# Side-chain swaps in an antibody against a plant MATH domain

The target was the MATH domain of At3g44790, a MATH domain and coiled-coil domain-containing protein from Arabidopsis thaliana.

Target sequence: YEKFTWVIKNFSSLQSKYINSDKFVIGGCKWFLKGYQNANYLSLFLMVATSKTLPCGWRRYTRFRLTVVNQLSDELSQQRETETWFDQNVVLSGNRHMISLTKLNAKKGGFLVNNEVKIVVEV

Starting antibody Fv: VH: QVQLQESGPGLVKPSQTLSLTCSFSGFSLSTSGVGVGWIRQPSGKGLEWLAHIWWDDNKDYNPSLKSRLTISKDTSKNQVSLKITSVTAADTAVYFCAHTGGGILTYRYWGQGTLVTVSS VL: DIQMTQSTSSLSASVGDRVTITCRASQSIDGWLNWYQQKPGKAVKLLIYYADYLASGVPSRFSGSGSGTDYTLTISSLQQEDFATYFCQQGFSSSVTFGQGTKLEIK

The predicted pose of the binder on its target:
Amino acid sequence: YEKFTWVIKNFSSLQSKYINSDKFVIGGCKWFLKGYQNANYLSLFLMVATSKTLPCGWRRYTRFRLTVVNQLSDELSQQRETETWFDQNVVLSGNRHMISLTKLNAKKGGFLVNNEVKIVVEV
Amino acid sequence: QVQLQESGPGLVKPSQTLSLTCSFSGFSLSTSGVGVGWIRQPSGKGLEWLAHIWWDDNKDYNPSLKSRLTISKDTSKNQVSLKITSVTAADTAVYFCAHTGGGILTYRYWGQGTLVTVSS
Amino acid sequence: DIQMTQSTSSLSASVGDRVTITCRASQSIDGWLNWYQQKPGKAVKLLIYYADYLASGVPSRFSGSGSGTDYTLTISSLQQEDFATYFCQQGFSSSVTFGQGTKLEIK
Repeated sequence: YEKFTWVIKNFSSLQSKYINSDKFVIGGCKWFLKGYQNANYLSLFLMVATSKTLPCGWRRYTRFRLTVVNQLSDELSQQRETETWFDQNVVLSGNRHMISLTKLNAKKGGFLVNNEVKIVVEV
Repeated sequence: QVQLQESGPGLVKPSQTLSLTCSFSGFSLSTSGVGVGWIRQPSGKGLEWLAHIWWDDNKDYNPSLKSRLTISKDTSKNQVSLKITSVTAADTAVYFCAHTGGGILTYRYWGQGTLVTVSS
Repeated sequence: DIQMTQSTSSLSASVGDRVTITCRASQSIDGWLNWYQQKPGKAVKLLIYYADYLASGVPSRFSGSGSGTDYTLTISSLQQEDFATYFCQQGFSSSVTFGQGTKLEIK
């Protein structure tokens, strides 16, 4: 696995319900992460950054793992693995119910520390 | 290769419970990010979303109808079911089931629909 | 609850015309907007997802655009087979809503 770490700063102050990470390159493909606060959950998705410029018929099988890091204890981190054929019809994939906002925002819960949330993707 | 097919009673009397089944092939509800939703269309009218069930058994309902709706799945049979209690003439419609993937609410593949008429 | 408004319920046009169908959300939906085509006796067909991604097998004369609250579906040169009803749908919230539809008819 190659990995990218995304630190979402000032989490409680976010005005938009959707946020994007910086772009990163893993496995020769350019990606970014999308986060979304969806009713009672944080949703996380992996998106192909260059999907509009790829040739017709482009496909990539990708197995990836998304982690919401517990910053106090690694064993409590929330992790989900997904397999996706990315192509013209599937330019993003992920987990709509990655972690409950109740758990994410819990005092001393370890996920929200210093108003930051840490996300890791491993491809 | 993805196919969905709705089945239902055709005719239901007012105050009864309407039961619908979506049978599908070409995908599995054991696959992460997959979901199935129900949408209806009264004759000559637009599309009304009813409910959605996800691979992890999370469920979302139309809030104006939530007290009357129950969605469930049987992953081993490749089936999703919808029940609507206490039906009235306003529930007469064509009922569609449709597939989503990747954890997003984009209905990529739809069934042909099944007509349900509520009449005394 | 996010309301989706297609201000035009019916639109008349000729083969070869450029047609634009609009859809407005009652709040920003951050590009989570899909377009569908419905013909009598046929399954509903996805045309555009995530505002401007063309679904597989959909002719390139179809395109989507927009952001925030305002979205459009464009058909660059109308063909005979394009006479149908078009629906927008938001997938932003967990409570999905559709526009009321725009019927595209022969002029």

The site spanned strands bearing target Tyr18, Lys34, Tyr36, Phe45 and Met47, the helical residue Lys52, and a stretch of loop and strand from Gln88 to His97. Residues are numbered sequentially along each chain, not by an antibody convention. All structures and outcomes were computational predictions, and none was tested experimentally.

## 1. Heavy-chain Gly103→Leu

In the starting design, heavy-chain Gly103 of CDR-H3 grazed target Phe45, Gly94 and Arg96. The candidate with leucine there ranked far lower, and the start remained the current lead. The complex could no longer be modelled reliably, so no new contacts could be assigned. Leucine may have been too bulky for the space, or the loop may have needed a backbone shape that glycine readily adopts.

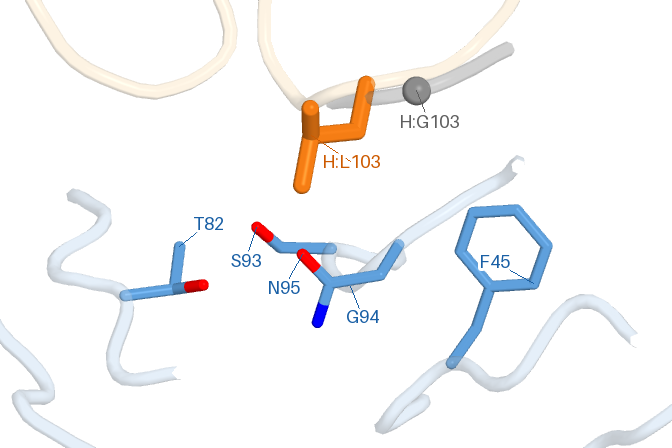
Heavy-chain Gly103→Leu is shown with the old residue in gray, the new in orange, and target Phe45, Thr82, Ser93, Gly94 and Asn95 in blue. These views use one predicted model apiece and draw its polar contacts as dashes; some don't hold up in repeat predictions, and the text doesn't count them.

## 2. Light-chain Asp52→Ser, Phe92→Tyr and Ser93→Asn

Light-chain Asp52 in CDR-L2 formed a salt bridge with target Lys52. In CDR-L3, Phe92 rested against target Lys17 and Tyr18, while Ser93 brushed target Arg96. Swapping all three left the ranking about level, and none was kept.

Ser52 hydrogen-bonded to target Lys52, Tyr92 leaned on and hydrogen-bonded to target Tyr36, and Asn93 stayed marginal. These new bonds may have offset the loss of the salt bridge and some heavy-chain packing.

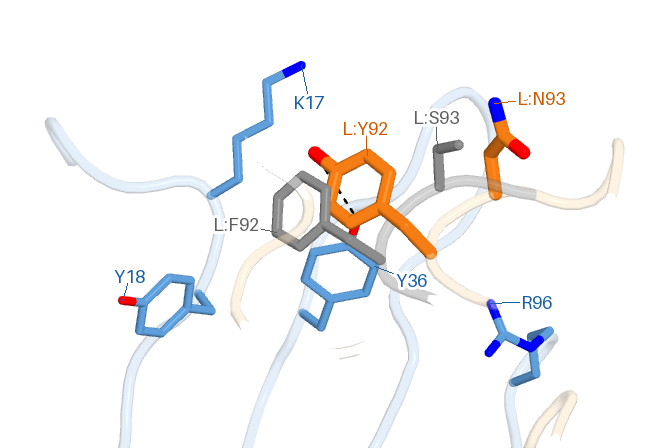
Light-chain Phe92→Tyr and Ser93→Asn appear with target Lys17, Tyr18, Tyr36 and Arg96.

## 3. Heavy-chain Arg108→Pro

Heavy-chain Arg108 in CDR-H3 lay against target Asn89 and hydrogen-bonded to its backbone. With proline in its place, the modelled interface deteriorated, and the swap was dropped. Pro108 made no lasting target contact, and heavy-chain Trp54 came away from target Arg96 and His97. Proline cannot donate a hydrogen bond, and its rigid ring may also have altered the loop.

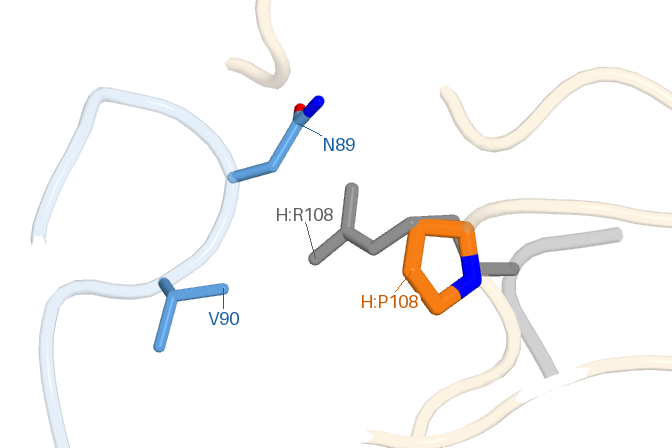
Heavy-chain Arg108→Pro is drawn beside target Asn89 and Val90.

## 4. Heavy-chain Asn58→Ser with light-chain Trp32→Met and Asp52→Tyr

Heavy-chain Asn58 in CDR-H2 touched target His97, light-chain Trp32 in CDR-L1 covered target Leu92, and light-chain Asp52 paired with target Lys52. The combined candidate underperformed the current lead in silico.

Ser58 added a hydrogen bond to target His97, Met32 met target Tyr36 instead of Leu92, and Tyr52 lay along target Lys52 without balancing its charge. Losing the broad indole ring or the salt bridge could have been responsible, but the effects could not be separated.

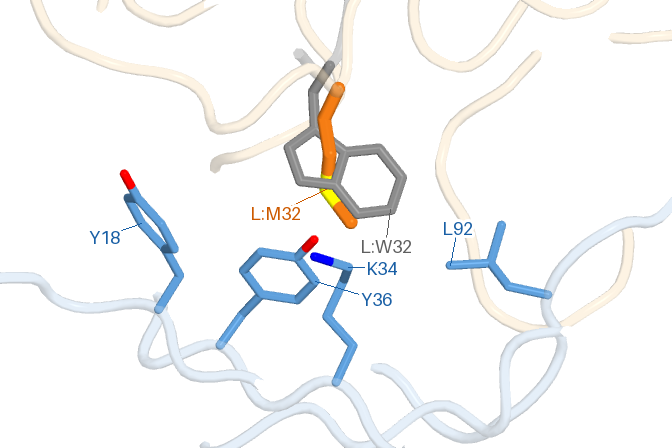
Light-chain Trp32→Met is shown among target Tyr18, Lys34, Tyr36 and Leu92.

## 5. Heavy-chain Arg108→Ser

This candidate replaced heavy-chain Arg108, the partner of target Asn89, with serine. It ranked slightly lower and was set aside. Like proline, serine held no steady contact with the target. The shared loss suggested a modest contribution from arginine's reach to Asn89, with proline perhaps paying extra for restricting the backbone.

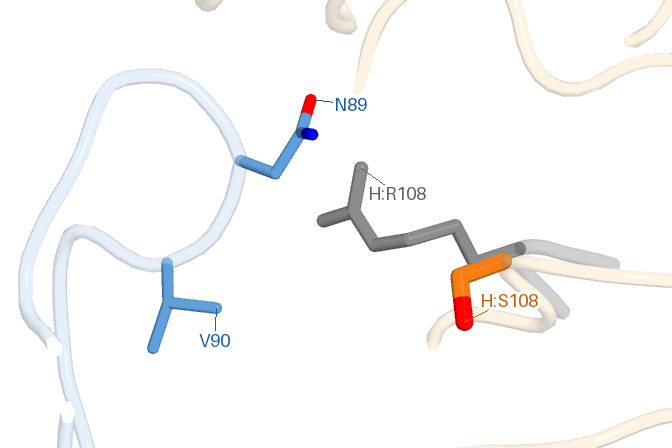
Heavy-chain Arg108→Ser appears with target Asn89 and Val90.

## 6. Heavy-chain Asp56→His

Heavy-chain Asp56 in CDR-H2 only skimmed target His97. Histidine made no appreciable difference to the ranking, so aspartate stayed. His56 lightly touched target Arg80 and His97, which suggested that neither side chain was engaged closely enough here for its charge to matter.

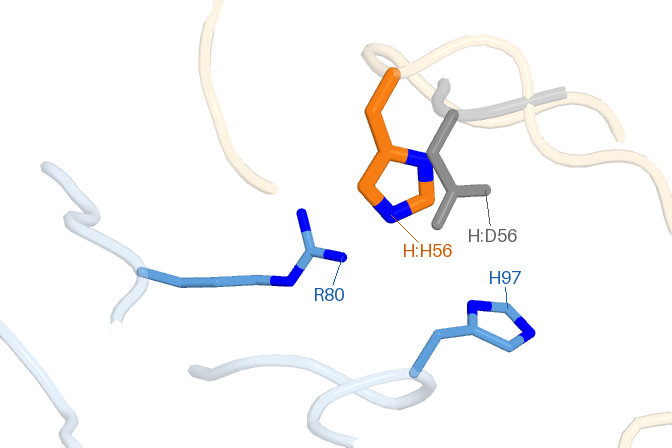
Heavy-chain Asp56→His is drawn with target Arg80 and His97.

## 7. Heavy-chain Trp55→Glu with light-chain Tyr49→Leu and Tyr53→Val

Heavy-chain Trp55 in CDR-H2 grazed target Arg80 and Asn95. Light-chain Tyr49, a framework residue, hydrogen-bonded to the target backbone at Gln88 and Asn89. Light-chain Tyr53 in CDR-L2 contacted target Met47, Lys52 and Val91 and hydrogen-bonded to Ser51. Together the swaps were predicted to strengthen binding, and this candidate became the current lead.

Glu55 had no steady partner, Leu49 just reached target Asn89, and Val53 sat against target Asn89 and Val91. Elsewhere, heavy-chain Ser32 and Asp56 gained hydrogen bonds to target Asn95 and His97, respectively. Removing bulky rings may have let the antibody settle differently, although no single swap could be credited.

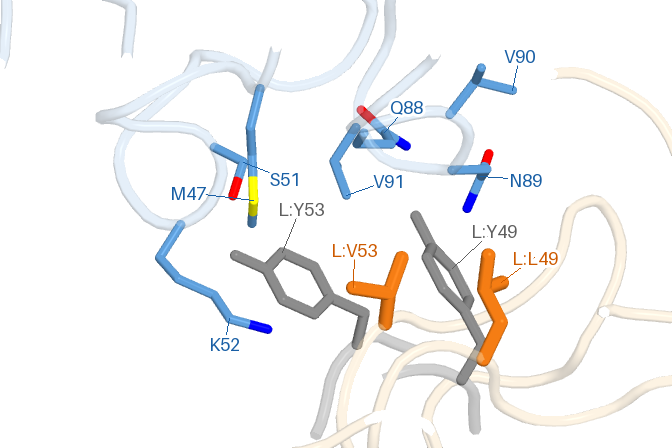
Light-chain Tyr53→Val and Tyr49→Leu are shown with target Met47, Ser51, Lys52 and Gln88 through Val91.

## 8. Heavy-chain Leu105→Gln

Heavy-chain Leu105 in CDR-H3 rested against target Arg96. Glutamine was predicted to weaken binding, and leucine was retained. Gln105 kept only a glancing contact with Arg96, and the heavy-chain hydrogen bonds to target Asn95 and His97 disappeared. Although charged, arginine has a hydrocarbon stem, which probably suited leucine better than a polar amide.

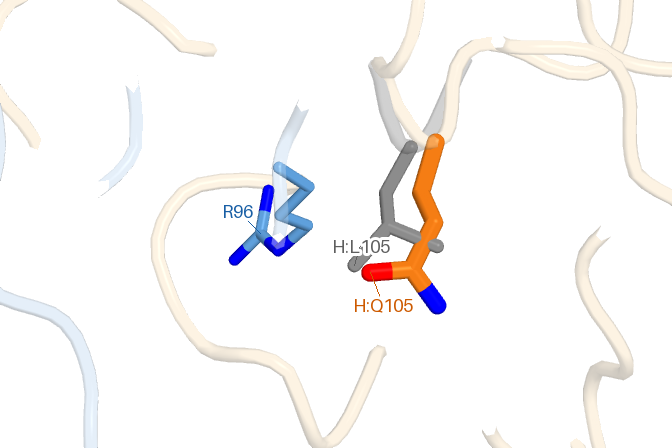
Heavy-chain Leu105→Gln appears beside target Arg96.

## 9. Heavy-chain Ile104→Leu

Heavy-chain Ile104 in CDR-H3 met the nonpolar surface of target Phe45 and Leu92. Its isomer leucine performed about equally in silico and was not carried forward. Leu104 touched the same residues, so this patch seemed indifferent to where a side chain of that size branched.

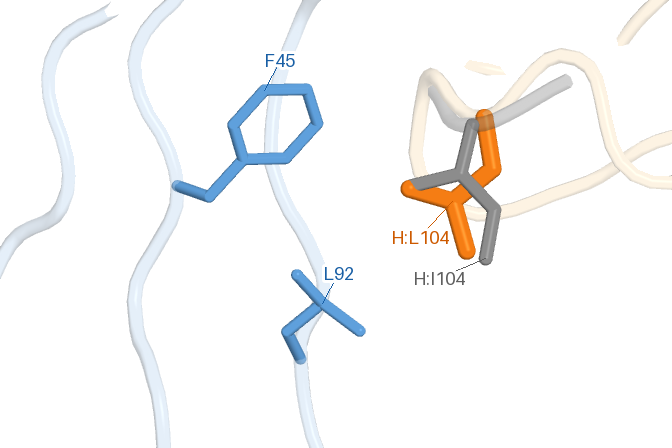
Heavy-chain Ile104→Leu is drawn with target Phe45 and Leu92.

## 10. Heavy-chain Gly102→Asn

Heavy-chain Gly102 in CDR-H3 shared a main-chain hydrogen bond with target Gly94. The modelled interface improved with asparagine, which passed into the current lead.

Asn102 preserved that bond while nestling against target Ser93 and hydrogen-bonding to it. The backbone of light-chain Gly91 also gained a bond to target Arg96. A short polar side chain apparently extended the contact along the target strand without disturbing the backbone pairing.

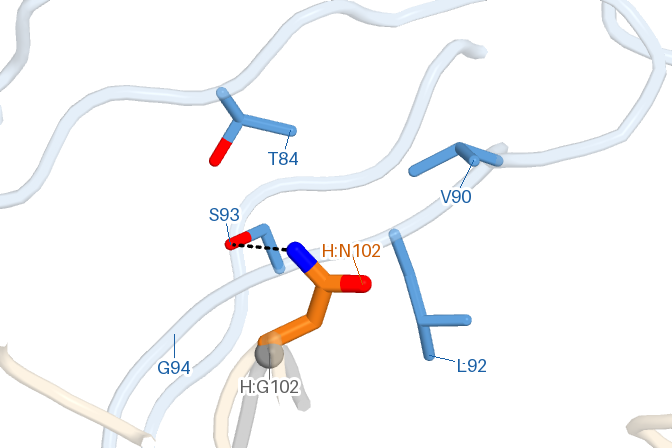
Heavy-chain Gly102→Asn is shown with target Thr84, Val90, Leu92, Ser93 and Gly94.

## 11. Heavy-chain Trp54→Asn

Heavy-chain Trp54 in CDR-H2 lay across target Arg96 and His97. The asparagine candidate ranked alongside the current lead and did not replace it. Asn54 merely brushed His97, but heavy-chain Asn58 gained a hydrogen bond to that histidine, and CDR-L1 formed others with target Tyr18 and Tyr36. These may have compensated for the missing ring and for bonds lost elsewhere.

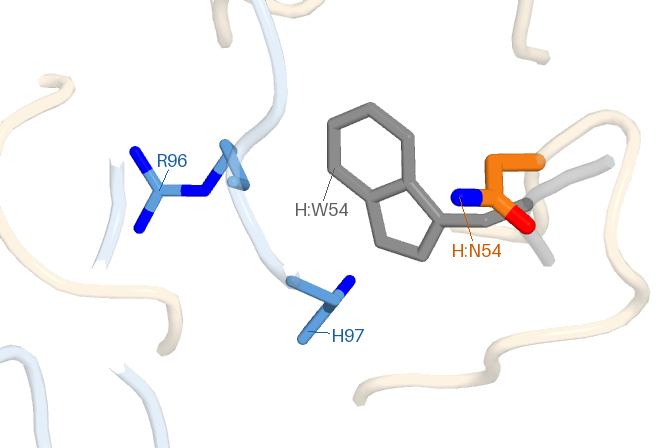
Heavy-chain Trp54→Asn appears with target Arg96 and His97.

## 12. Light-chain Val53→Tyr

Light-chain Val53, which touched target Asn89 and Val91, was returned to tyrosine. Predicted binding was essentially unchanged, and valine stayed. Tyr53 recovered its contacts with target Met47, Ser51 and Lys52, while heavy-chain hydrogen bonds to target Ser93 and Asn95 were lost. The apparently even trade hinted that valine alone had not produced the gain in candidate 7.

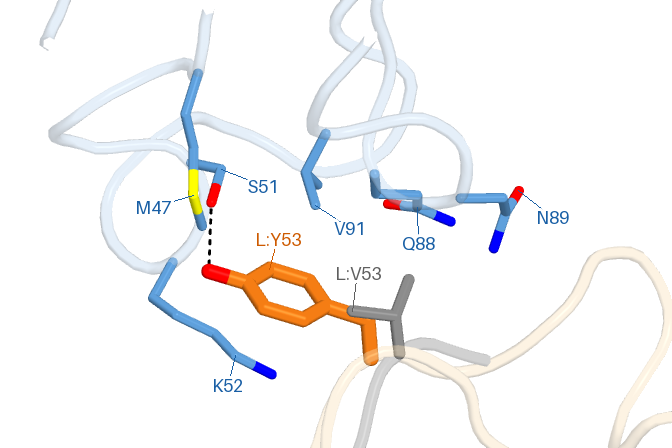
Light-chain Val53→Tyr is drawn with target Met47, Ser51, Lys52, Gln88, Asn89 and Val91.

## 13. Heavy-chain Ile104→Thr

Heavy-chain Ile104, by now resting only on target Phe45, was swapped for the smaller, more polar threonine. This candidate outperformed the current lead in silico and took its place.

Thr104 only grazed target Phe45 and Leu92, so its own contacts did not explain the gain. Light-chain Ser28, however, gained a hydrogen bond to target Tyr18, and light-chain Trp32 met target Tyr36. Less bulk in CDR-H3 may have helped CDR-L1 settle.

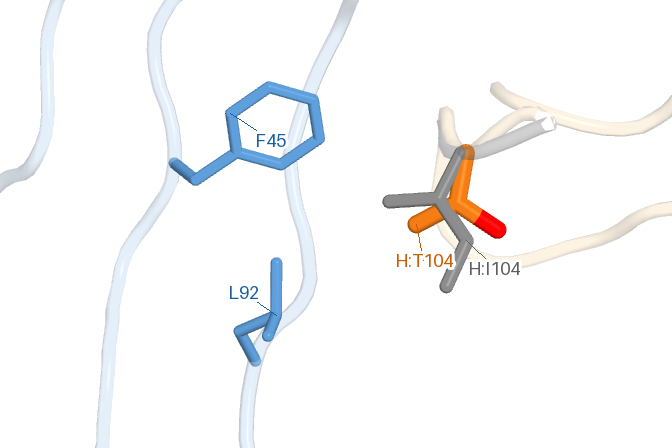
Heavy-chain Ile104→Thr is shown beside target Phe45 and Leu92.

## 14. Heavy-chain Asn58→Phe

Heavy-chain Asn58 now contacted target Tyr41 and His97, hydrogen-bonding to the former. The ranking hardly moved with phenylalanine, which was not adopted. The ring kept both neighbours but lacked the bond, while heavy-chain Ser32 gained bonds to target Thr82 and the backbone of Glu81. The bond to Tyr41 therefore appeared replaceable.

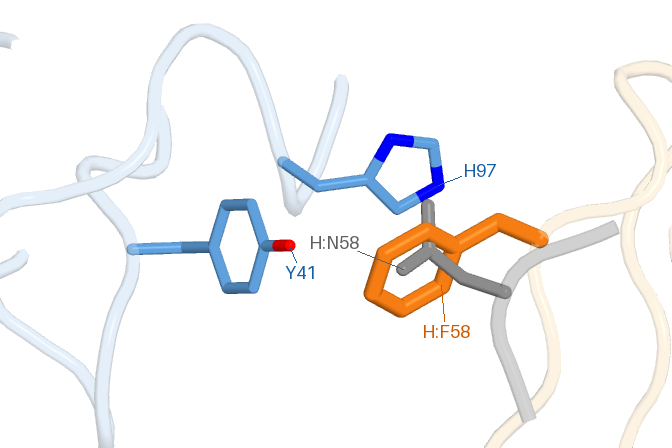
Heavy-chain Asn58→Phe appears with target Tyr41 and His97.

## 15. Heavy-chain Asn102→Gly

Heavy-chain Asn102 lay against target Ser93 and paired with the backbone of Gly94. Restoring glycine gave a candidate that ranked lower, so asparagine remained. The backbone bond survived, but the Ser93 contact vanished, and light-chain Tyr50 lost its hydrogen bond to target Lys34. This agreed with candidate 10. Because the current lead already lacked the hydrogen bond to Ser93, asparagine's value probably lay in packing or in positioning the loop.

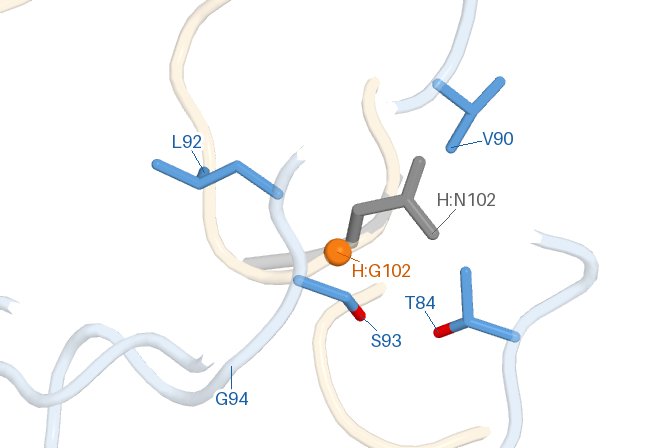
Heavy-chain Asn102→Gly is drawn with target Thr84, Val90, Leu92, Ser93 and Gly94.

## 16. Light-chain Val53→Tyr

Light-chain Val53, still against target Asn89 and Val91, was swapped for tyrosine in the presence of heavy-chain Thr104. The two designs were comparable in silico, and valine was kept. Tyr53 again reached target Met47, Ser51 and Lys52. Its wider footprint brought no evident benefit, perhaps because the contact with target Val91, common to both side chains, was sufficient.

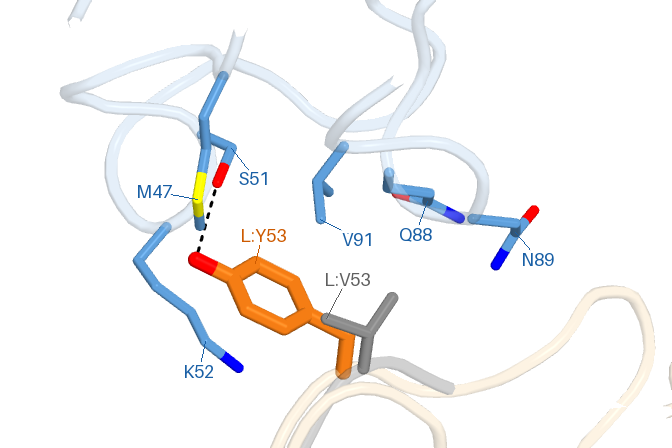
Light-chain Val53→Tyr is shown among target Met47, Ser51, Lys52, Gln88, Asn89 and Val91.

## 17. Light-chain Phe92→Leu

Light-chain Phe92 leaned on target Tyr18 and Tyr36, and its backbone hydrogen-bonded to target Arg96. Leucine left the modelled interface about as good as before and was not retained. Leu92 gave up Tyr18 but kept the other interactions. Together with the tyrosine in candidate 2, this suggested that several sizeable side chains could serve here.

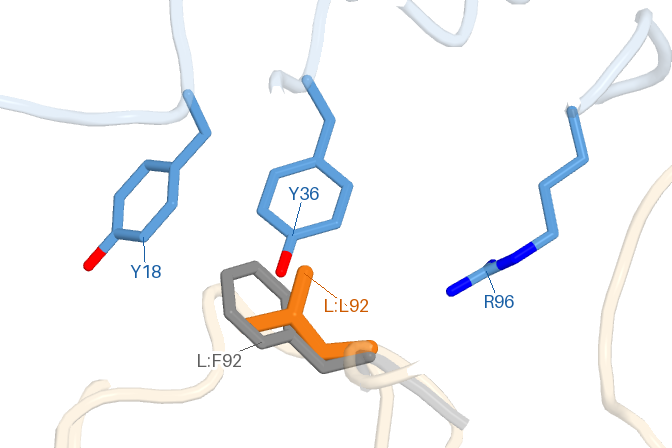
Light-chain Phe92→Leu appears with target Tyr18, Tyr36 and Arg96.

## The final design and the target's preferences

Candidate 13 was the best overall, ranking far higher than the start with a confidently predicted interface. It carried heavy-chain Trp55→Glu, Gly102→Asn and Ile104→Thr, together with light-chain Tyr49→Leu and Tyr53→Val.

Final sequence: VH: QVQLQESGPGLVKPSQTLSLTCSFSGFSLSTSGVGVGWIRQPSGKGLEWLAHIWEDDNKDYNPSLKSRLTISKDTSKNQVSLKITSVTAADTAVYFCAHTGNGTLTYRYWGQGTLVTVSS VL: DIQMTQSTSSLSASVGDRVTITCRASQSIDGWLNWYQQKPGKAVKLLILYADVLASGVPSRFSGSGSGTDYTLTISSLQQEDFATYFCQQGFSSSVTFGQGTKLEIK

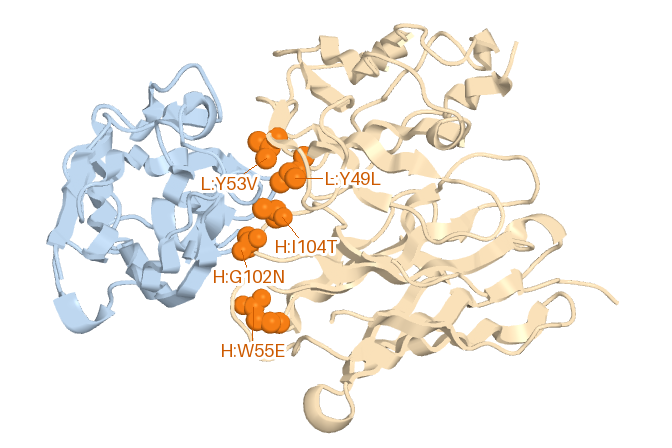
The whole final complex is shown with the target in pale blue, the antibody in pale orange, and side chains that differ from the start as orange spheres.

The predictions were most selective in heavy-chain CDR-H3. They favored asparagine at 102 against target Ser93 and Gly94, glycine at 103, the compact threonine at 104 near target Phe45 and Leu92, and nonpolar leucine at 105 against target Arg96.

On the light chain, the favored model placed aromatic Trp32 and Tyr50 over the patch formed by target Tyr36, Phe45, Met47 and Leu92. Acidic Asp30 and Asp52 paired with target Lys34 and Lys52, although none of these four antibody residues was varied alone. Light-chain positions 53 and 92 and heavy-chain positions 54, 56 and 58 also met the target but tolerated the alternatives tried.

The predictions argued most strongly against leucine's bulk at heavy-chain 103. They also disfavored glycine at heavy-chain 102, a polar amide at 105, and the combination that removed light-chain Trp32 and Asp52. Where heavy-chain Arg108 reached target Asn89, as it did at the start, they favored keeping it, slightly over serine and plainly over proline.